# Mutational analysis of an antibody Fv against a Lar family protein

The target was a Lar family restriction alleviation protein from Alcaligenaceae.

Target sequence: MADLKTCPFCGCPAFIIPVARDWWSLRADHHEECIFPEDHRIDVPQTPEQLDLLIRDWNRRATTDNKEQ

Starting Fv, with heavy chain (HC) and light chain (LC) each numbered sequentially: VH: EVQLVESGGGLVQPGGSLRLSCAASGFTFSKSVMHWVRQAPGKGLEWVASIITFNGNAYYADSVKGRFTISADTSKNTAYLQMNSLRAEDTAVYYCARYGLHYSYGYTLTLTYWGQGTLVTVSS VL: DIQMTQSPSSLSASVGDRVTITCRASQDILPWLAWYQQKPGKAPKLLIYSADNLESGVPSRFSGSRSGTDFTLTISSLQPEDFATYYCQQHPSFTPEATFGQGTKVEIK

All structures and binding outcomes were computational predictions; none was measured experimentally.

## 1. HC I52R/Y59L

Both mutations lay in CDR-H2, where HC Ile52 rested against target Phe9 and HC Tyr59 grazed target Pro8. The candidate's predicted engagement with the target faded, and the parent sequence was kept. No reliable pose emerged. A long, charged arginine may have been ill-suited to the Phe9 ring, although the two mutations were not separated.

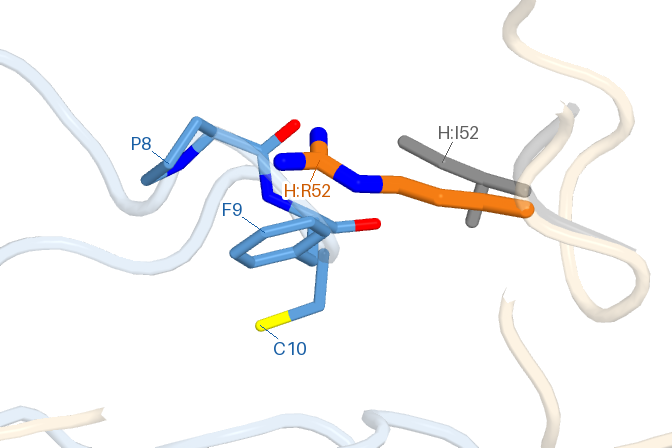
HC I52R laid onto the parent pose near target Pro8, Phe9 and Cys10, with the old side chain gray, the new one orange and target residues blue. Throughout, dashed lines are the polar contacts of just the one model drawn; some don't hold up in repeat predictions, and the text doesn't count them.

## 2. HC F54I/Y99F

HC Phe54 in CDR-H2 lay against target Cys10, His31 and Glu33, while HC Tyr99 in CDR-H3 brushed target Ile35. The computed effect on binding, judged against the parent sequence, was a reduction, and the pair was discarded. The complex could not be modelled with confidence, so loss of the flat ring at HC position 54 remained only a possible cause.

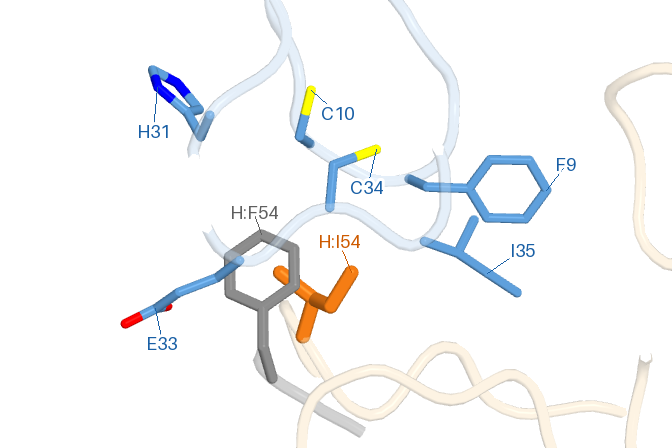
HC F54I near target Phe9, Cys10, His31 and Glu33.

## 3. HC L101R/LC L30Q

HC Leu101 in CDR-H3 contacted target Phe36 and Pro37, and LC Leu30 in CDR-L1 contacted target Leu53. Together, the mutations compromised predicted affinity, and neither was retained. The candidate's placement was uncertain, but replacing two leucines with polar side chains plausibly weakened hydrophobic packing at one or both sites.

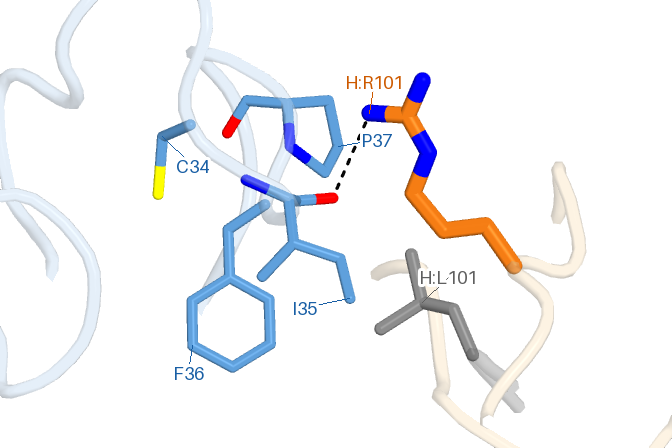
HC L101R beside target Ile35, Phe36 and Pro37.

## 4. HC I52V/Y107F

HC Ile52 sat against target Phe9. In CDR-H3, HC Tyr107 met target Phe36, Pro37 and His40 and hydrogen-bonded to Asp39. Predicted affinity improved, and this candidate became the parent sequence.

HC Val52 preserved the Phe9 contact. HC Phe107 kept the ring's neighbours, packed against target Asp39 and formed a backbone-to-backbone hydrogen bond with Arg41. Elsewhere, HC Tyr59 bonded to the backbone of target Pro8, and HC Tyr99 reached target Phe9. Trimming the side chains may have let the loops settle better, though neither mutation could be credited alone.

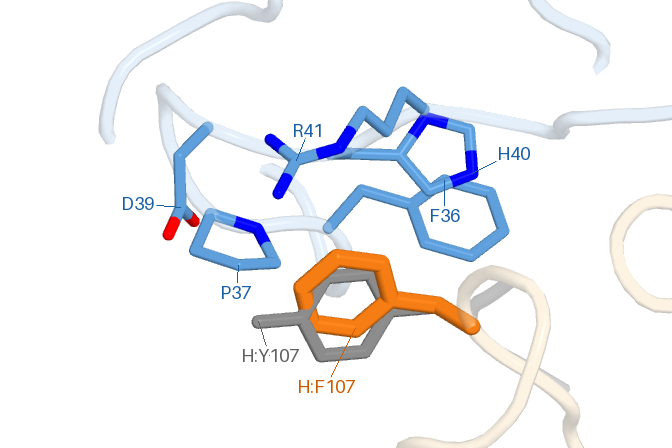
HC Y107F among target Phe36, Pro37, Asp39, His40 and Arg41.

## 5. HC G106N/LC T95V

In the new parent, HC Gly106 in CDR-H3 only skimmed target Arg41 and Ile42, and LC Thr95 in CDR-L3 lightly touched target Phe9 and Arg60. The pair was predicted to make a better binder and was carried forward.

HC Asn106 packed against target Ile42 and hydrogen-bonded to the Asp43 backbone, while LC Val95 lay along target Arg60 and Arg61. HC Phe107 exchanged packing with target Phe36 for Arg41, HC Lys65 reached target Thr64, and LC Trp32 reached target Ile42. The gain may have come from the new hydrogen bond, from valine meeting the arginines' nonpolar stems, or from both.

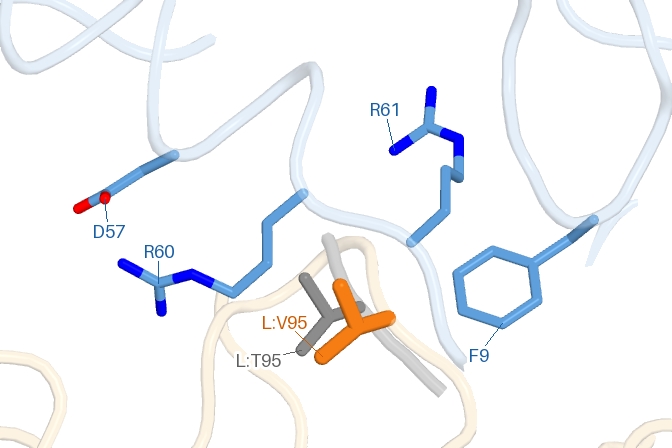
LC T95V near target Phe9, Asp57, Arg60 and Arg61.

## 6. HC N57M

HC Asn57 in CDR-H2 made marginal contact with target Phe9. Modelled engagement intensified, and the mutation joined the parent sequence. HC Met57 only grazed target Pro8 and Phe9, so the contacts did not explain the gain. Methionine may simply have suited this nonpolar edge better than an amide.

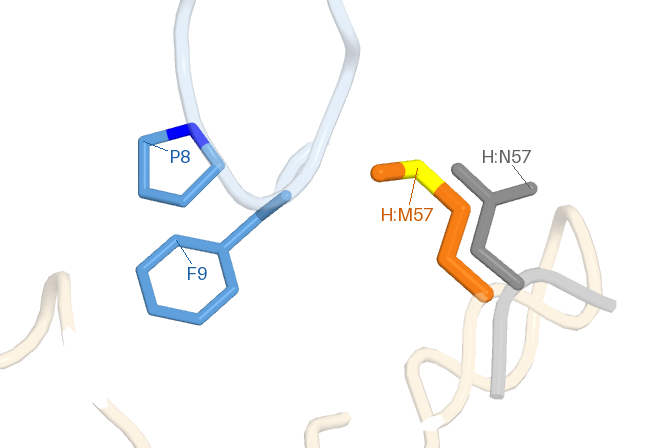
HC N57M beside target Pro8 and Phe9.

## 7. HC Y103S/LC L30R

HC Tyr103 in CDR-H3 brushed target Pro37. LC Leu30 now contacted target Leu53, Leu54 and Asp57, with its backbone bonded to Asp57. The predicted effect on binding was a reduction, and the parent sequence stood.

HC Ser103 made no lasting contact. LC Arg30 kept target Leu53 and formed a salt bridge with Asp57, but lost Leu54. HC Ser104 and Tyr105 engaged target Arg41, whereas HC Asn106 lost its hold on target Ile42 and Asp43. The salt bridge apparently did not offset the lost packing and rearranged CDR-H3 contacts.

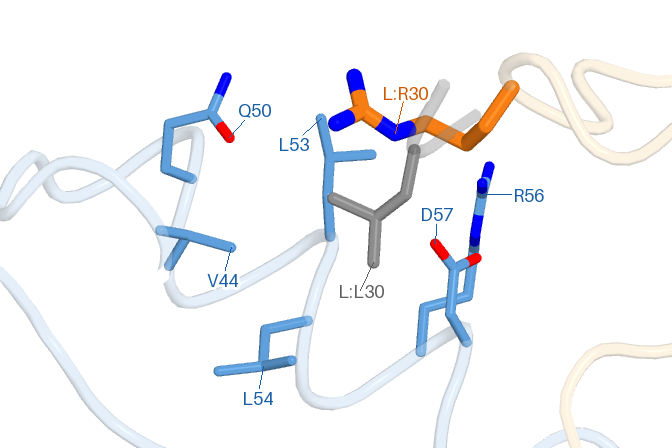
LC L30R near target Leu53, Leu54, Arg56 and Asp57.

## 8. HC Y105S

HC Tyr105 in CDR-H3 leaned on target Trp23. Introducing serine gave an improved computed affinity, and the mutation was adopted.

HC Ser105 had no persistent target contact. Framework HC Trp47 gained target Ala62, while LC Leu30 lost its bond to target Asp57 and LC Phe94 lost target Phe36. These changes did not readily account for the improvement; the bulky tyrosine may have constrained the overall fit.

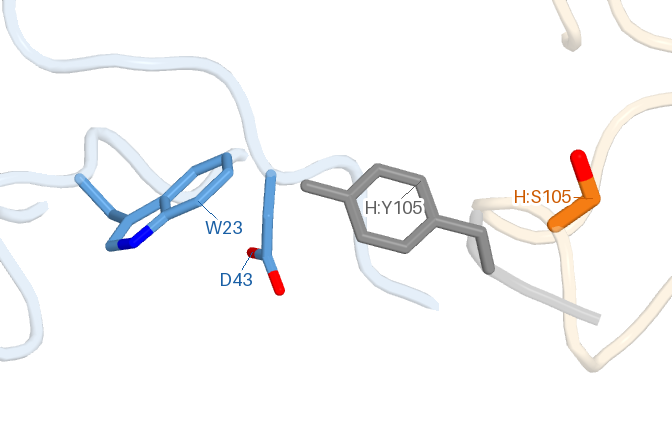
HC Y105S with target Trp23 and Asp43.

## 9. HC F54R/LC V95T

HC Phe54 covered target Cys10, His31 and Glu33, and LC Val95 rested on target Arg60. Predicted affinity worsened greatly, and both mutations were dropped.

HC Arg54 still touched target Cys10 and Glu33 and bonded to the Cys10 backbone, but lost His31. LC Thr95 moved to target Ala62. HC Asn55 also lost its bond to the target Phe9 backbone, and HC Tyr99 lost target Ile35. As in candidate 2, a preference for an aromatic ring at HC position 54 was plausible, but the LC reversion could have contributed.

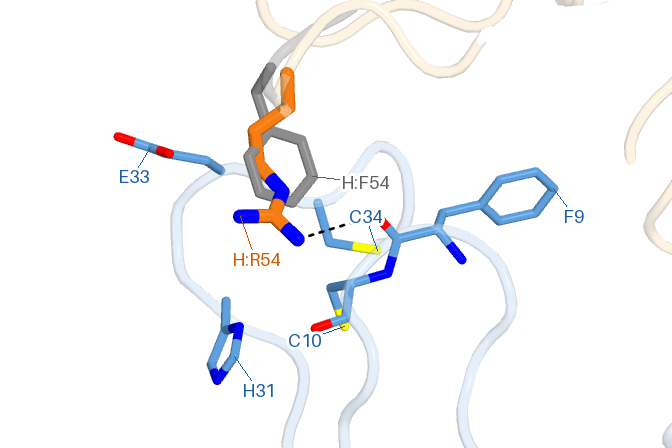
HC F54R among target Phe9, Cys10, His31 and Glu33.

## 10. HC Y99W/LC F94I

HC Tyr99 contacted target Phe9 and Ile35, and LC Phe94 in CDR-L3 contacted target Pro8. The candidate was predicted to be a poorer binder than the parent sequence and was set aside.

HC Trp99 kept both partners, and LC Ile94 added target Phe9, Phe36 and Trp58. LC Ser93 bonded to target Asp57, but HC Leu109 lost target Phe9. The mostly enriched contacts did not explain the decline, although the larger tryptophan might have crowded the cluster around Phe9.

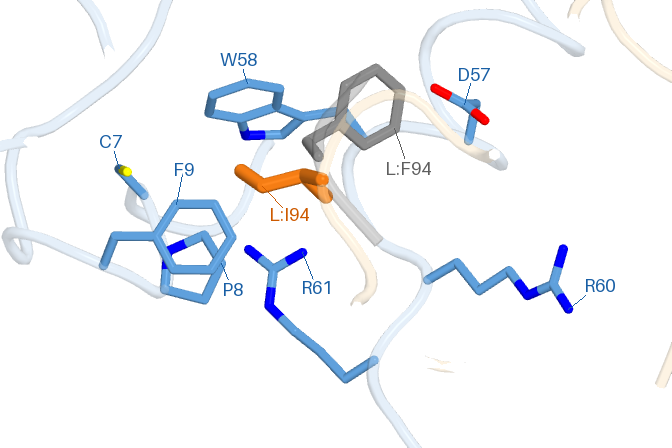
LC F94I near target Pro8, Phe9, Asp57 and Trp58.

## 11. HC unchanged, LC F94L

LC Phe94, which lay against target Pro8, was next mutated alone. Predicted engagement remained about steady, and phenylalanine was kept. LC Leu94 touched target Pro8, Phe36 and Trp58, suggesting that an aliphatic side chain could replace the ring here, with no clear benefit from the extra contacts.

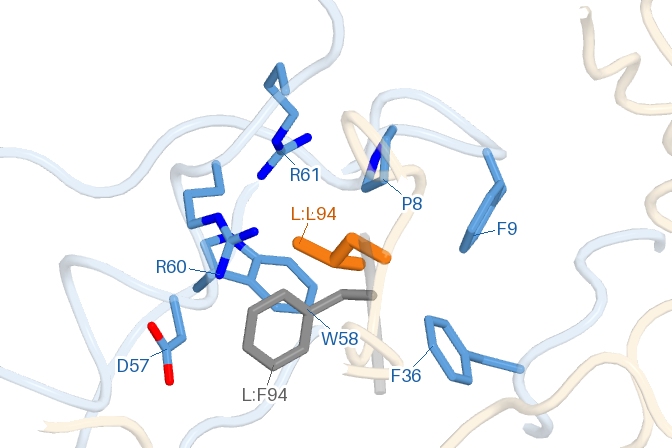
LC F94L near target Pro8, Phe9, Phe36 and Trp58.

## 12. HC F107D

HC Phe107 spanned target Pro37, Asp39, His40 and Arg41. The modelled effect on binding was a reduction, and the mutation was rejected. HC Asp107 retained only His40. The short carboxylate probably could not cover this loop as the ring had, and may have been repelled by target Asp39.

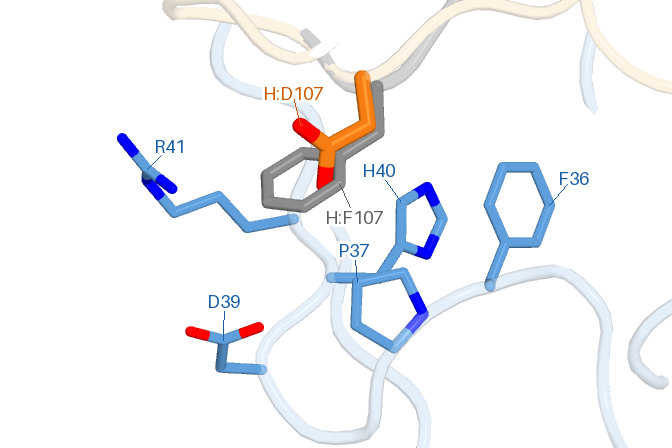
HC F107D among target Pro37, Asp39, His40 and Arg41.

## 13. HC A58S

HC Ala58 in CDR-H2 scarcely reached target Thr64 and Asp65. With serine introduced, predicted affinity was roughly conserved, and the parent sequence was left unchanged. HC Ser58 made the same glancing contacts, while LC Val95 gained target Ala62. A hydroxyl at this peripheral site appeared to matter little.

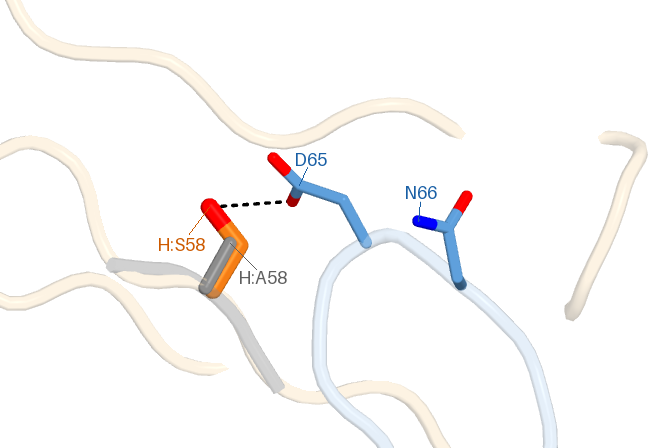
HC A58S beside target Asp65 and Asn66.

## 14. HC N55Y

HC Asn55 in CDR-H2 hydrogen-bonded to the backbone of target Phe9. Computed affinity worsened, so asparagine stayed.

HC Tyr55 packed against target Phe9 and Cys10 and bonded to His31, but the backbone bond disappeared. Neighbouring HC Phe54 lost target Cys10 and His31, and HC Trp47 lost target Ala62. The new ring probably competed for a surface that HC Phe54 already occupied well.

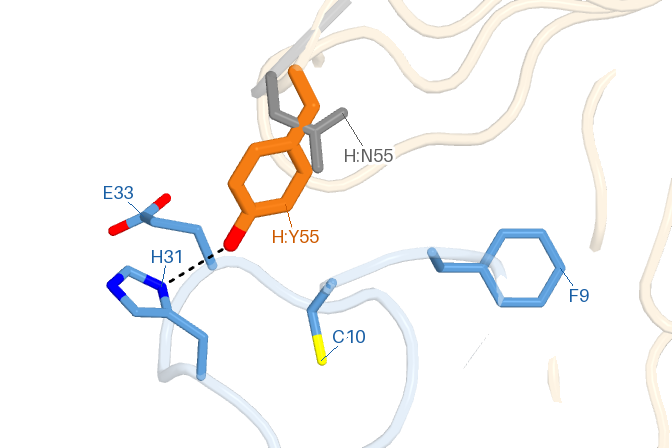
HC N55Y near target Phe9, Cys10, His31 and Glu33.

## 15. HC F107P/LC D28G

HC Phe107 lay across target Pro37, Asp39, His40 and Arg41. LC Asp28 in CDR-L1 touched target Leu53 and bonded through its own backbone to target Arg56. The pair was predicted to leave a far poorer binder and was not carried forward.

HC Pro107 reached only target His40, while LC Gly28 kept the backbone bond but lost target Leu53. Removing the aromatic ring likely hurt, as in candidate 12, and altered backbone flexibility at either site may have added to the cost.

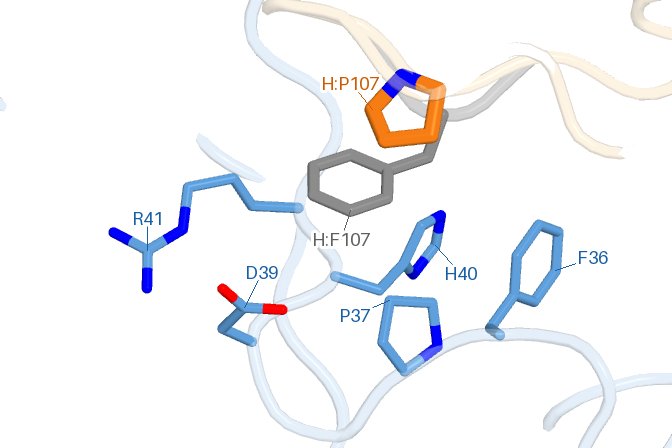
HC F107P beside target Pro37, Asp39, His40 and Arg41.

## Selected design and target preferences

Candidate 8 was the best overall, carrying HC I52V/N57M/Y105S/G106N/Y107F and LC T95V. It was predicted to bind far better than the starting Fv, with moderate confidence in the modelled interface.

Final sequence: VH: EVQLVESGGGLVQPGGSLRLSCAASGFTFSKSVMHWVRQAPGKGLEWVASIVTFNGMAYYADSVKGRFTISADTSKNTAYLQMNSLRAEDTAVYYCARYGLHYSSNFTLTLTYWGQGTLVTVSS VL: DIQMTQSPSSLSASVGDRVTITCRASQDILPWLAWYQQKPGKAPKLLIYSADNLESGVPSRFSGSRSGTDFTLTISSLQPEDFATYYCQQHPSFVPEATFGQGTKVEIK

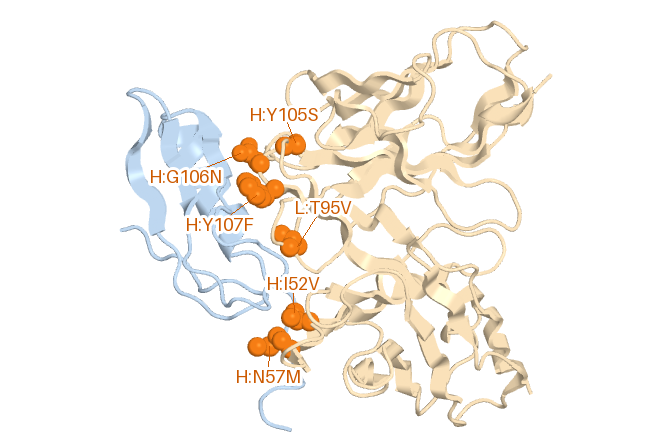
The final complex, with the target pale blue, the binder pale orange and side chains that differ from the start as orange spheres.

The predictions favored hydrophobic coverage of target Phe9, Ile35, Phe36 and Pro37, supplied by HC Val33, Val52, Tyr99, Leu101 and Leu109. They favored a phenyl ring at HC position 107 across target Pro37 to Arg41 and, on evidence from paired mutations, another at HC position 54 against target Cys10 and His31. Compact asparagines at HC positions 55 and 106 provided hydrogen bonds to the target backbone. Nonpolar LC Leu30 and Val95 appeared to suit the target's Leu53 helix and Arg60, respectively, although neither was tested alone.

At the margins, the predictions preferred methionine at HC position 57 and serine at HC position 105, and tolerated HC Ser58 and LC Leu94. They disfavored candidates that put charge in place of hydrophobic contacts, removed the aromatic ring at HC position 107, or added bulk at HC position 55 and possibly 99, even when new contacts formed.